The starting design is a 112-residue nanobody (VHH) modelled against the ascorbate-specific PTS system EIIA component from Enterobacterales.

Target sequence: MQVPEFIGYRFTHSNADWQQAIHKCSEPLLKTGLIASDYVDAIISETLENGPWYIISPGFALPHARPEQGVLTTRTSFSLLRLAHPVVFDNGDPASLIIILAAGSGQQHIKAITQLFTWLDDGRLENILHASNQAELDLLLVPE

Starting nanobody: EVQLVESGGGLVQAGGSLRLSCVASGITLDNHLVAWYRQPPGNERDWVATIWRTRTFYADSVKGRFTVSRDNAKNTLYLQMNSLEPEDTATYYCWDIHGYIWGQGTLVTVSS

Numbering is sequential along each chain and follows no antibody scheme. The binder's framework residues Y37 and W47 lie against the target loop running from W53 to P58. Its CDRs meet the helical surface spanning target H109 to L125, and CDR3 also reaches target H64 and R66.

All structures and outcomes here are computed, and none is measured experimentally. Each variant is made from the baseline, the best design so far, and compared with it. Replacements always name binder residues.

## Variant 1: W52N/Y58V

In CDR2, W52 rests against target T114 and F117 and hydrogen-bonds to D121, while binder Y58 only grazes target P58. Assuming the binder acquires W52N/Y58V, the complex is predicted to be far less stable. No reliable binding arrangement emerges. Losing the broad tryptophan ring is a plausible cause, but the two replacements cannot be separated.

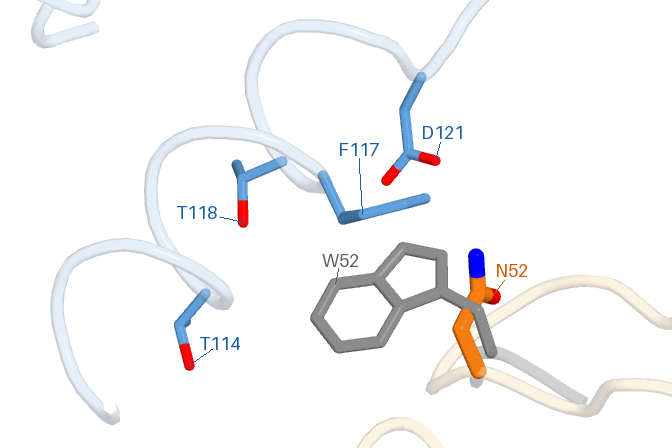
W52N laid onto the earlier pose, with the old side chain gray, the new one orange, and target T114, F117, T118 and D121 blue. These views use one predicted model apiece and draw its polar contacts as dashes; only those that persist from model to model count as bonds in the text.

## Variant 2: R53P

Binder R53, in CDR2, hydrogen-bonds to target T118 and forms a salt bridge with D121. With R53P, predicted binding deteriorates relative to the baseline. Proline makes no lasting contact, and neighboring W52 trades target T114 and D121 for I56, F60 and L120. The cost could come from the missing polar contacts or from proline's constraint on the loop.

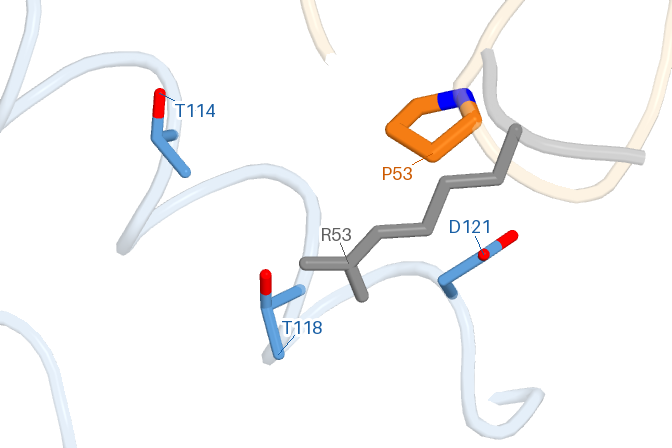
R53P beside target T114, T118 and D121.

## Variant 3: L33I/Y100G

L33 in CDR1 sits against target I56, I113 and F117. Y100 in CDR3 lies along target H64 and R66 and hydrogen-bonds to E46. For the L33I/Y100G variant, we'd expect weaker binding than the baseline's. Isoleucine retains only target F117, and glycine has no steady partner. Both sites lose coverage, so either may contribute.

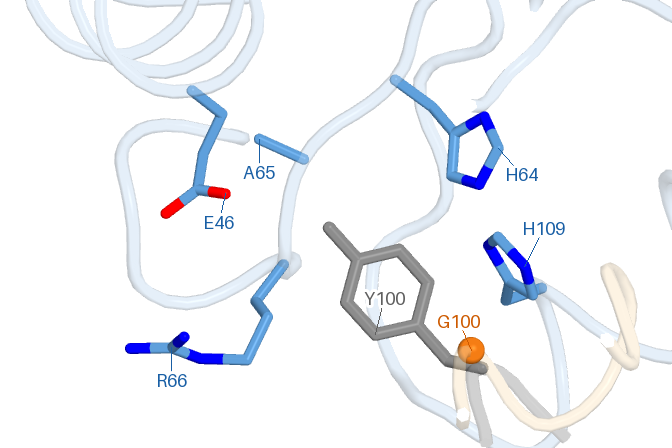
Y100G with target E46, H64, R66 and H109.

## Variant 4: L33F/F57S

Binder L33 meets the target's hydrophobic I56, I113 and F117 patch, and F57 in CDR2 covers target S57, P58 and L125. If the binder acquires L33F/F57S, the modelled complex becomes much less stable. The binder can no longer be placed with confidence. Crowding at position 33 and lost packing at position 57 are both possible causes.

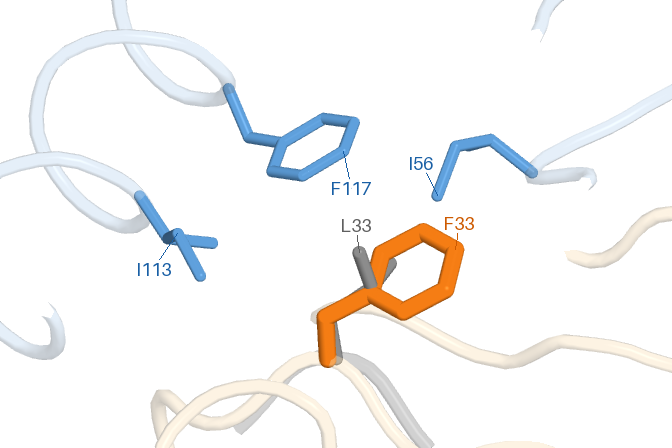
L33F among target I56, I113 and F117.

## Variant 5: I97K/Y100L

In CDR3, I97 contacts target I56, H64 and I113, while binder Y100 contacts target E46, H64 and R66. Relative to the baseline, predicted binding deteriorates sharply with I97K/Y100L. The placement is too uncertain to assign new contacts. Putting a lysine charge in largely nonpolar surroundings may be costly, though the tyrosine's contacts are disturbed at the same time.

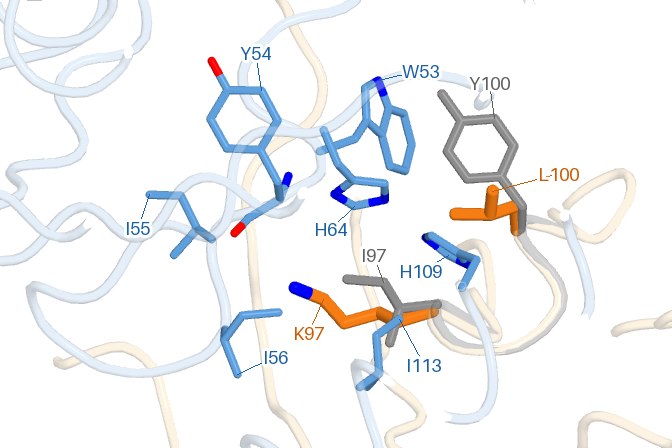
I97K/Y100L laid onto the earlier pose, near target W53, I56, H64, H109 and I113.

## Variant 6: L33F/F57I

Phenylalanine again replaces the leucine facing target I56, I113 and F117, and isoleucine replaces the ring over target S57, P58 and L125. For L33F/F57I, we'd expect far weaker binding than the baseline's. No dependable pose results. Keeping position 57 hydrophobic is not enough in this pair, which casts suspicion on L33F without isolating it.

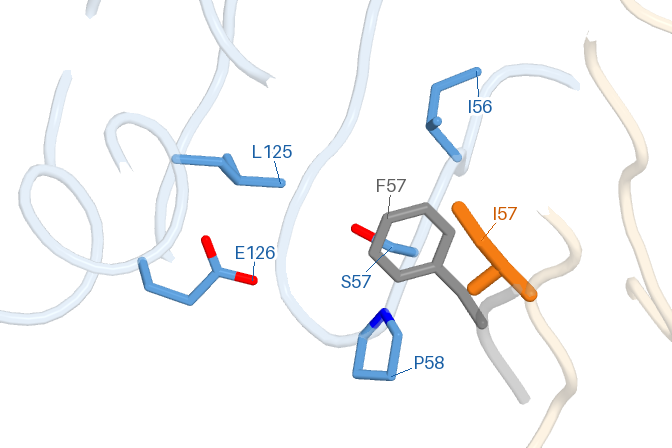
F57I beside target I56, S57, P58 and L125.

## Variant 7: F57E/Y100K

Charged residues replace binder F57, which touches target S57, P58 and L125, and binder Y100, which touches target E46, H64 and R66. Assuming the binder takes on F57E/Y100K, the complex is expected to be far less stable. Its geometry is unresolved. Glutamate may suit the nonpolar surface poorly, and lysine may be repelled by target R66, but neither effect is tested alone.

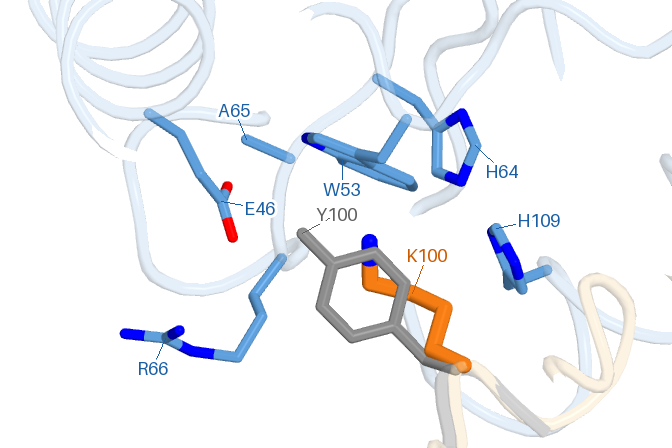
Y100K with target E46, W53, H64, R66 and H109.

## Variant 8: R53G

This replacement removes the side chain that bonds to target T118 and D121. With R53G, computed binding falls below the baseline's. Glycine finds no regular partner, and binder L33 and W52 lose their packing against target I113 and T114, respectively. Since flexible glycine and rigid proline both do worse, the missing arginine is a likelier explanation than loop stiffness.

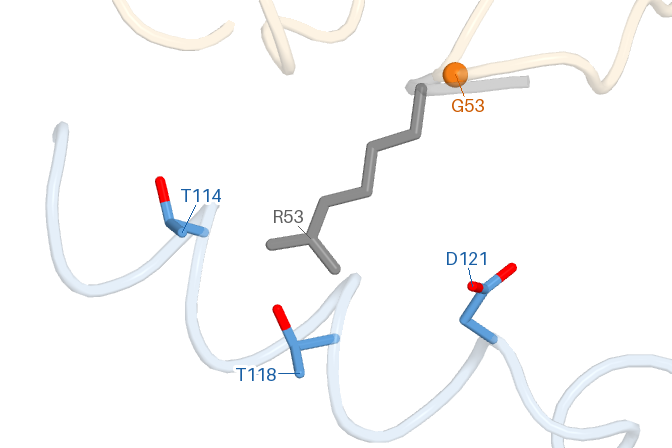
R53G near target T114, T118 and D121.

## Variant 9: R55M

Binder R55, in CDR2, forms salt bridges with target D121 and E126. For the R55M variant, we'd expect binding roughly on par with the baseline's. Methionine settles against target F117 and D121, and binder Y100 gains contact with target W53. The new packing may offset the lost salt bridges, which often contribute little when exposed to water. The starting design remains the baseline.

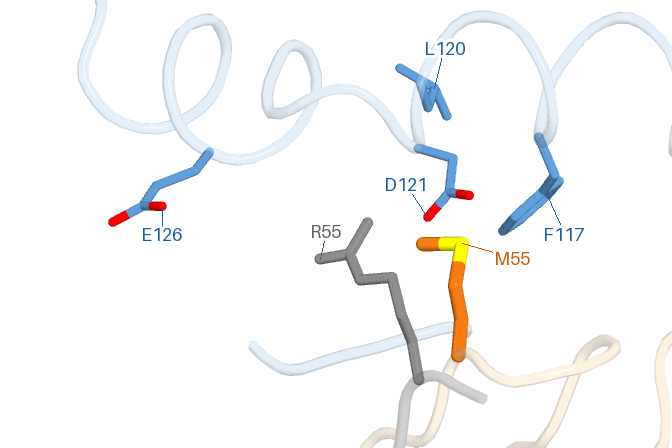
R55M with target F117, L120, D121 and E126.

## Variant 10: F57R/H98D

Binder F57 covers target S57, P58 and L125. H98 in CDR3 leans on target I110 and I113 and hydrogen-bonds to T114 and, through its own backbone, to H109. If the binder acquires F57R/H98D, the predicted complex is much less stable.

The binder shifts on the target. Arginine now meets target I55 and I56 and forms a salt bridge with D93, while aspartate hydrogen-bonds to target H64 and touches H109. Binder Y37 loses its hold on target W53 and I55, so the new contacts seem to come at the expense of a framework anchor.

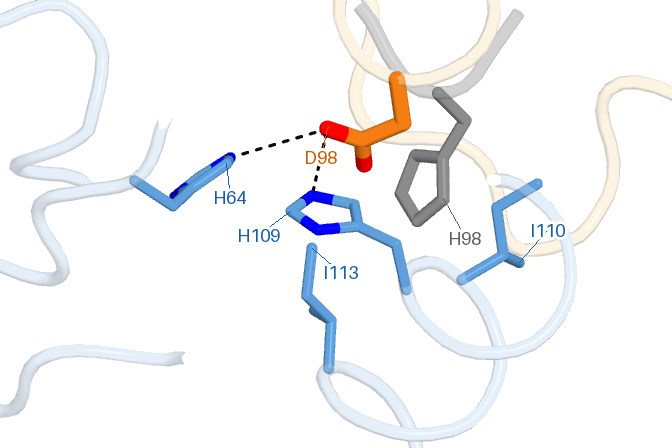
H98D with the old binder laid onto the new pose, near target H64, H109, I110 and I113.

## Variant 11: F57L/Y100A

Smaller nonpolar residues replace the rings of binder F57, over target S57, P58 and L125, and binder Y100, beside target E46, H64 and R66. With F57L/Y100A, modelled binding deteriorates greatly relative to the baseline. No trustworthy arrangement is found. Trimming both rings may remove too much contact surface, with the share of each unknown.

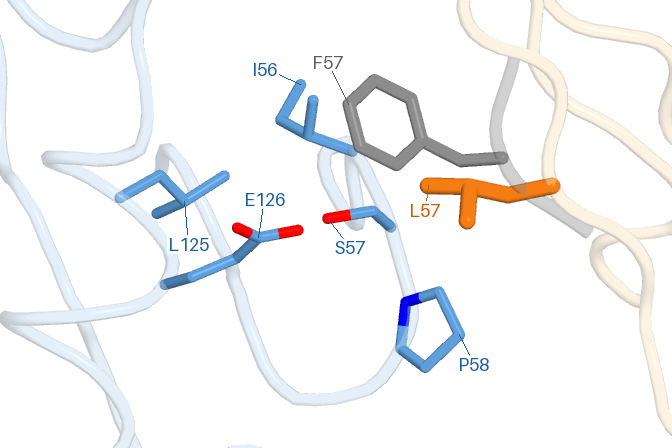
F57L near target I56, S57, P58 and L125.

## Variant 12: R53F

An aromatic ring replaces the arginine bonded to target T118 and D121. For R53F, we'd expect weaker binding than the baseline's. Phenylalanine makes no persistent contact, and binder W52 loses its hydrogen bond to target D121. Together with proline and glycine, this suggests that the site favors arginine's charge and hydrogen bonding, for which bulk is no substitute.

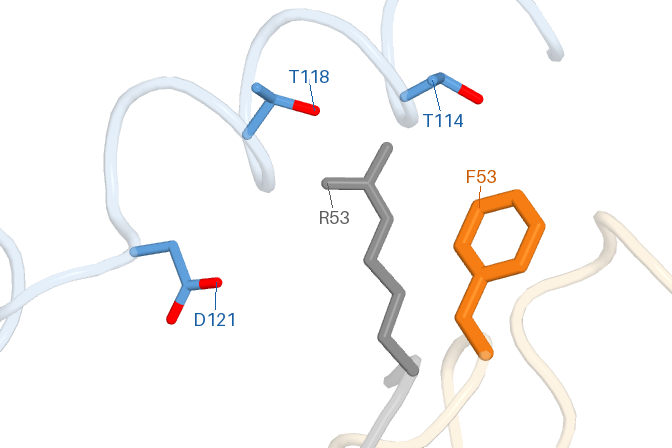
R53F beside target T114, T118 and D121.

## Variant 13: R55M/Y100R

Binder R55 pairs with target D121 and E126, and binder Y100 contacts target E46, H64 and R66. Assuming the binder acquires R55M/Y100R, the complex is predicted to be more stable.

The new arginine hydrogen-bonds to target H64 and lies against H109, despite the nearby positive charge of target R66. Methionine only brushes target D121. Because R55M alone is about neutral, Y100R probably supplies the gain, perhaps by engaging those histidines, although it may depend on the pairing. Both replacements are carried forward as the new baseline.

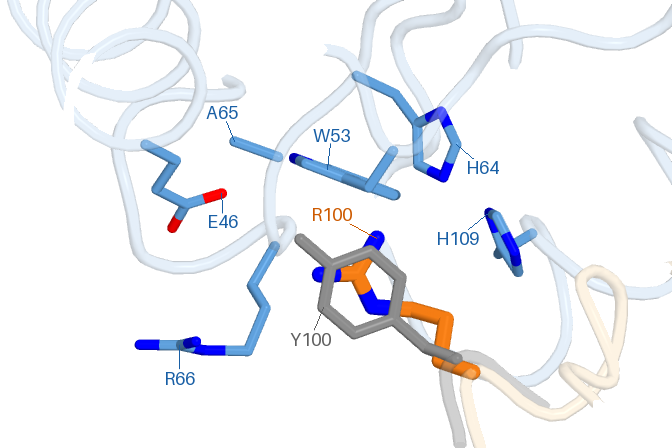
Y100R with target E46, W53, H64, R66 and H109.

## Variant 14: L33F

Here the leucine facing target I56, I113 and F117 is replaced by itself. Relative to the new baseline, predicted binding deteriorates severely with L33F. The binder has no well-defined placement, plausibly because the larger, rigid ring does not fit the space leucine occupies. This replacement could account for the losses in variants 4 and 6, although those use the earlier baseline.

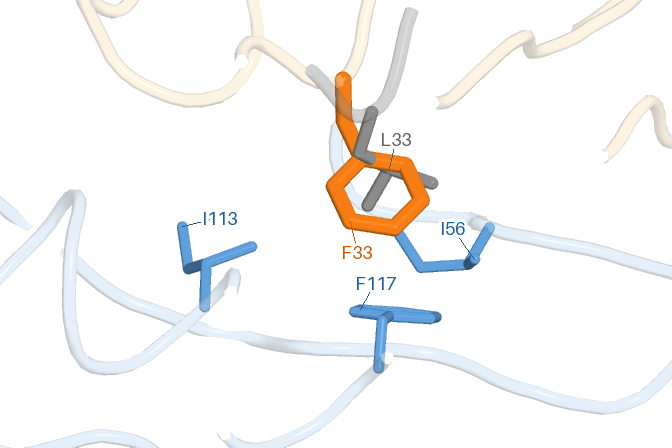
L33F facing target I56, I113 and F117.

## Variant 15: F57S

Serine replaces the binder ring that spans target S57 and L125, this time with no accompanying replacement. For the F57S variant, we'd expect weaker binding than the baseline's. The serine still touches target S57 but no longer reaches L125, suggesting that the ring's hydrophobic reach matters. The loss is smaller than with L33F.

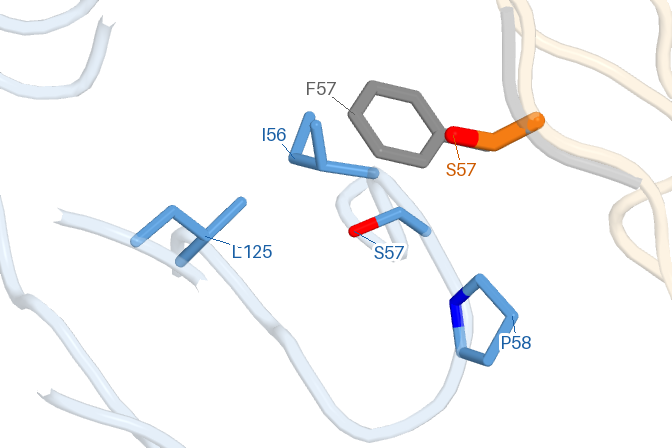
F57S with target I56, S57, P58 and L125.

## Variant 16: H98S

In the baseline, binder H98 rests on target I110 and I113 and hydrogen-bonds to the side chain and backbone of T114. If the binder acquires H98S, the modelled complex becomes more stable.

Serine only skims target H109, I110 and I113, while the backbone of binder N31 gains a hydrogen bond to target T114. Binder D46 and W52 lose their hydrogen bonds to target N91 and D121, respectively. A smaller residue may let CDR1 settle against the helix, but the contacts alone do not explain the gain. H98S joins the baseline.

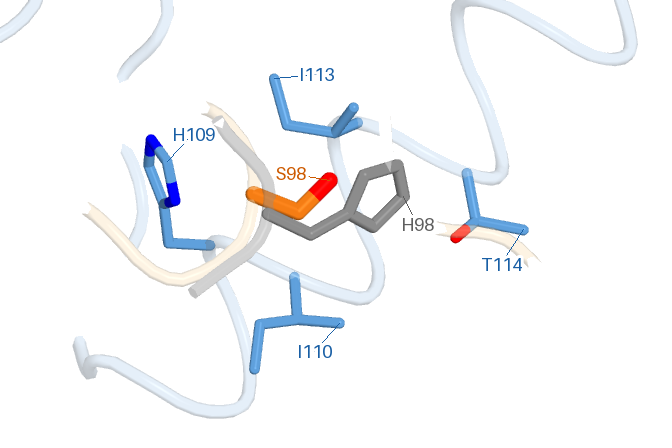
H98S beside target H109, I110, I113 and T114.

## Variant 17: L33N/F57V

Binder L33 now contacts target I113 and F117, and binder F57 contacts target S57 and L125. With L33N/F57V, computed binding falls far below the baseline's. No credible pose is available to inspect. Asparagine brings a polar group to a hydrophobic patch and valine has less reach than phenylalanine, so both may contribute.

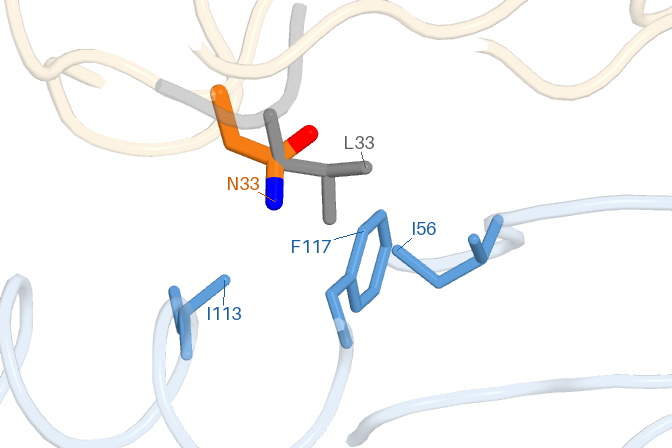
L33N among target I56, I113 and F117.

## The resulting design

The best design overall is R55M/H98S/Y100R. It has a confidently modelled interface and is predicted to bind far better than the start.

Final sequence: EVQLVESGGGLVQAGGSLRLSCVASGITLDNHLVAWYRQPPGNERDWVATIWRTMTFYADSVKGRFTVSRDNAKNTLYLQMNSLEPEDTATYYCWDISGRIWGQGTLVTVSS

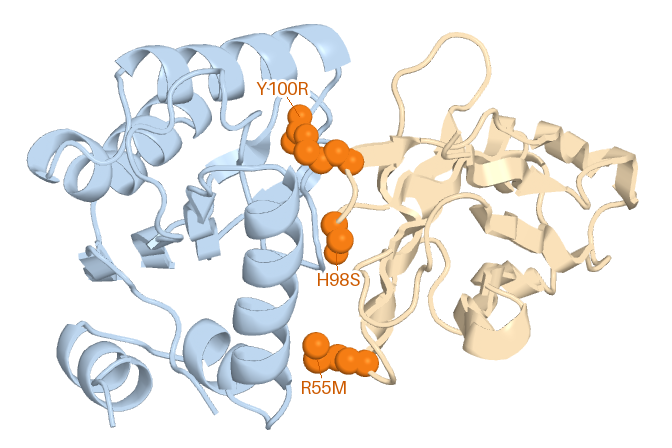
The whole final complex, with the target pale blue, the binder pale orange and the side chains that differ from the start as orange spheres.

## What the target favors

The predictions favor a binder that holds both the target's W53 to P58 loop and its adjoining helical surface. Binder Y37, T50 and W95 hydrogen-bond to the loop's backbone and, with W47, pack against it. None of these is varied, so their importance is inferred from contacts.

On the helical side, the predictions favor leucine at binder position 33, against target I113 and F117, and phenylalanine at 57, reaching target L125. Arginine is preferred at binder position 53, where it keeps its hydrogen bond to target T118. Binder W52 covers target T114 and F117 and looks worth retaining, as does binder I97, though each is replaced only as part of a pair.

The room for predicted improvement lies in CDR3, with a small serine at 98 and an arginine at 100 that meets target W53, H64 and H109. Binder position 55 accepts either arginine or methionine.

The clearest things to avoid are phenylalanine at binder position 33, serine at 57, and proline, glycine or phenylalanine at 53. Paired replacements also argue, less directly, against a polar residue at 33, a charge at 57 or 97, and shrinking 57 and 100 together.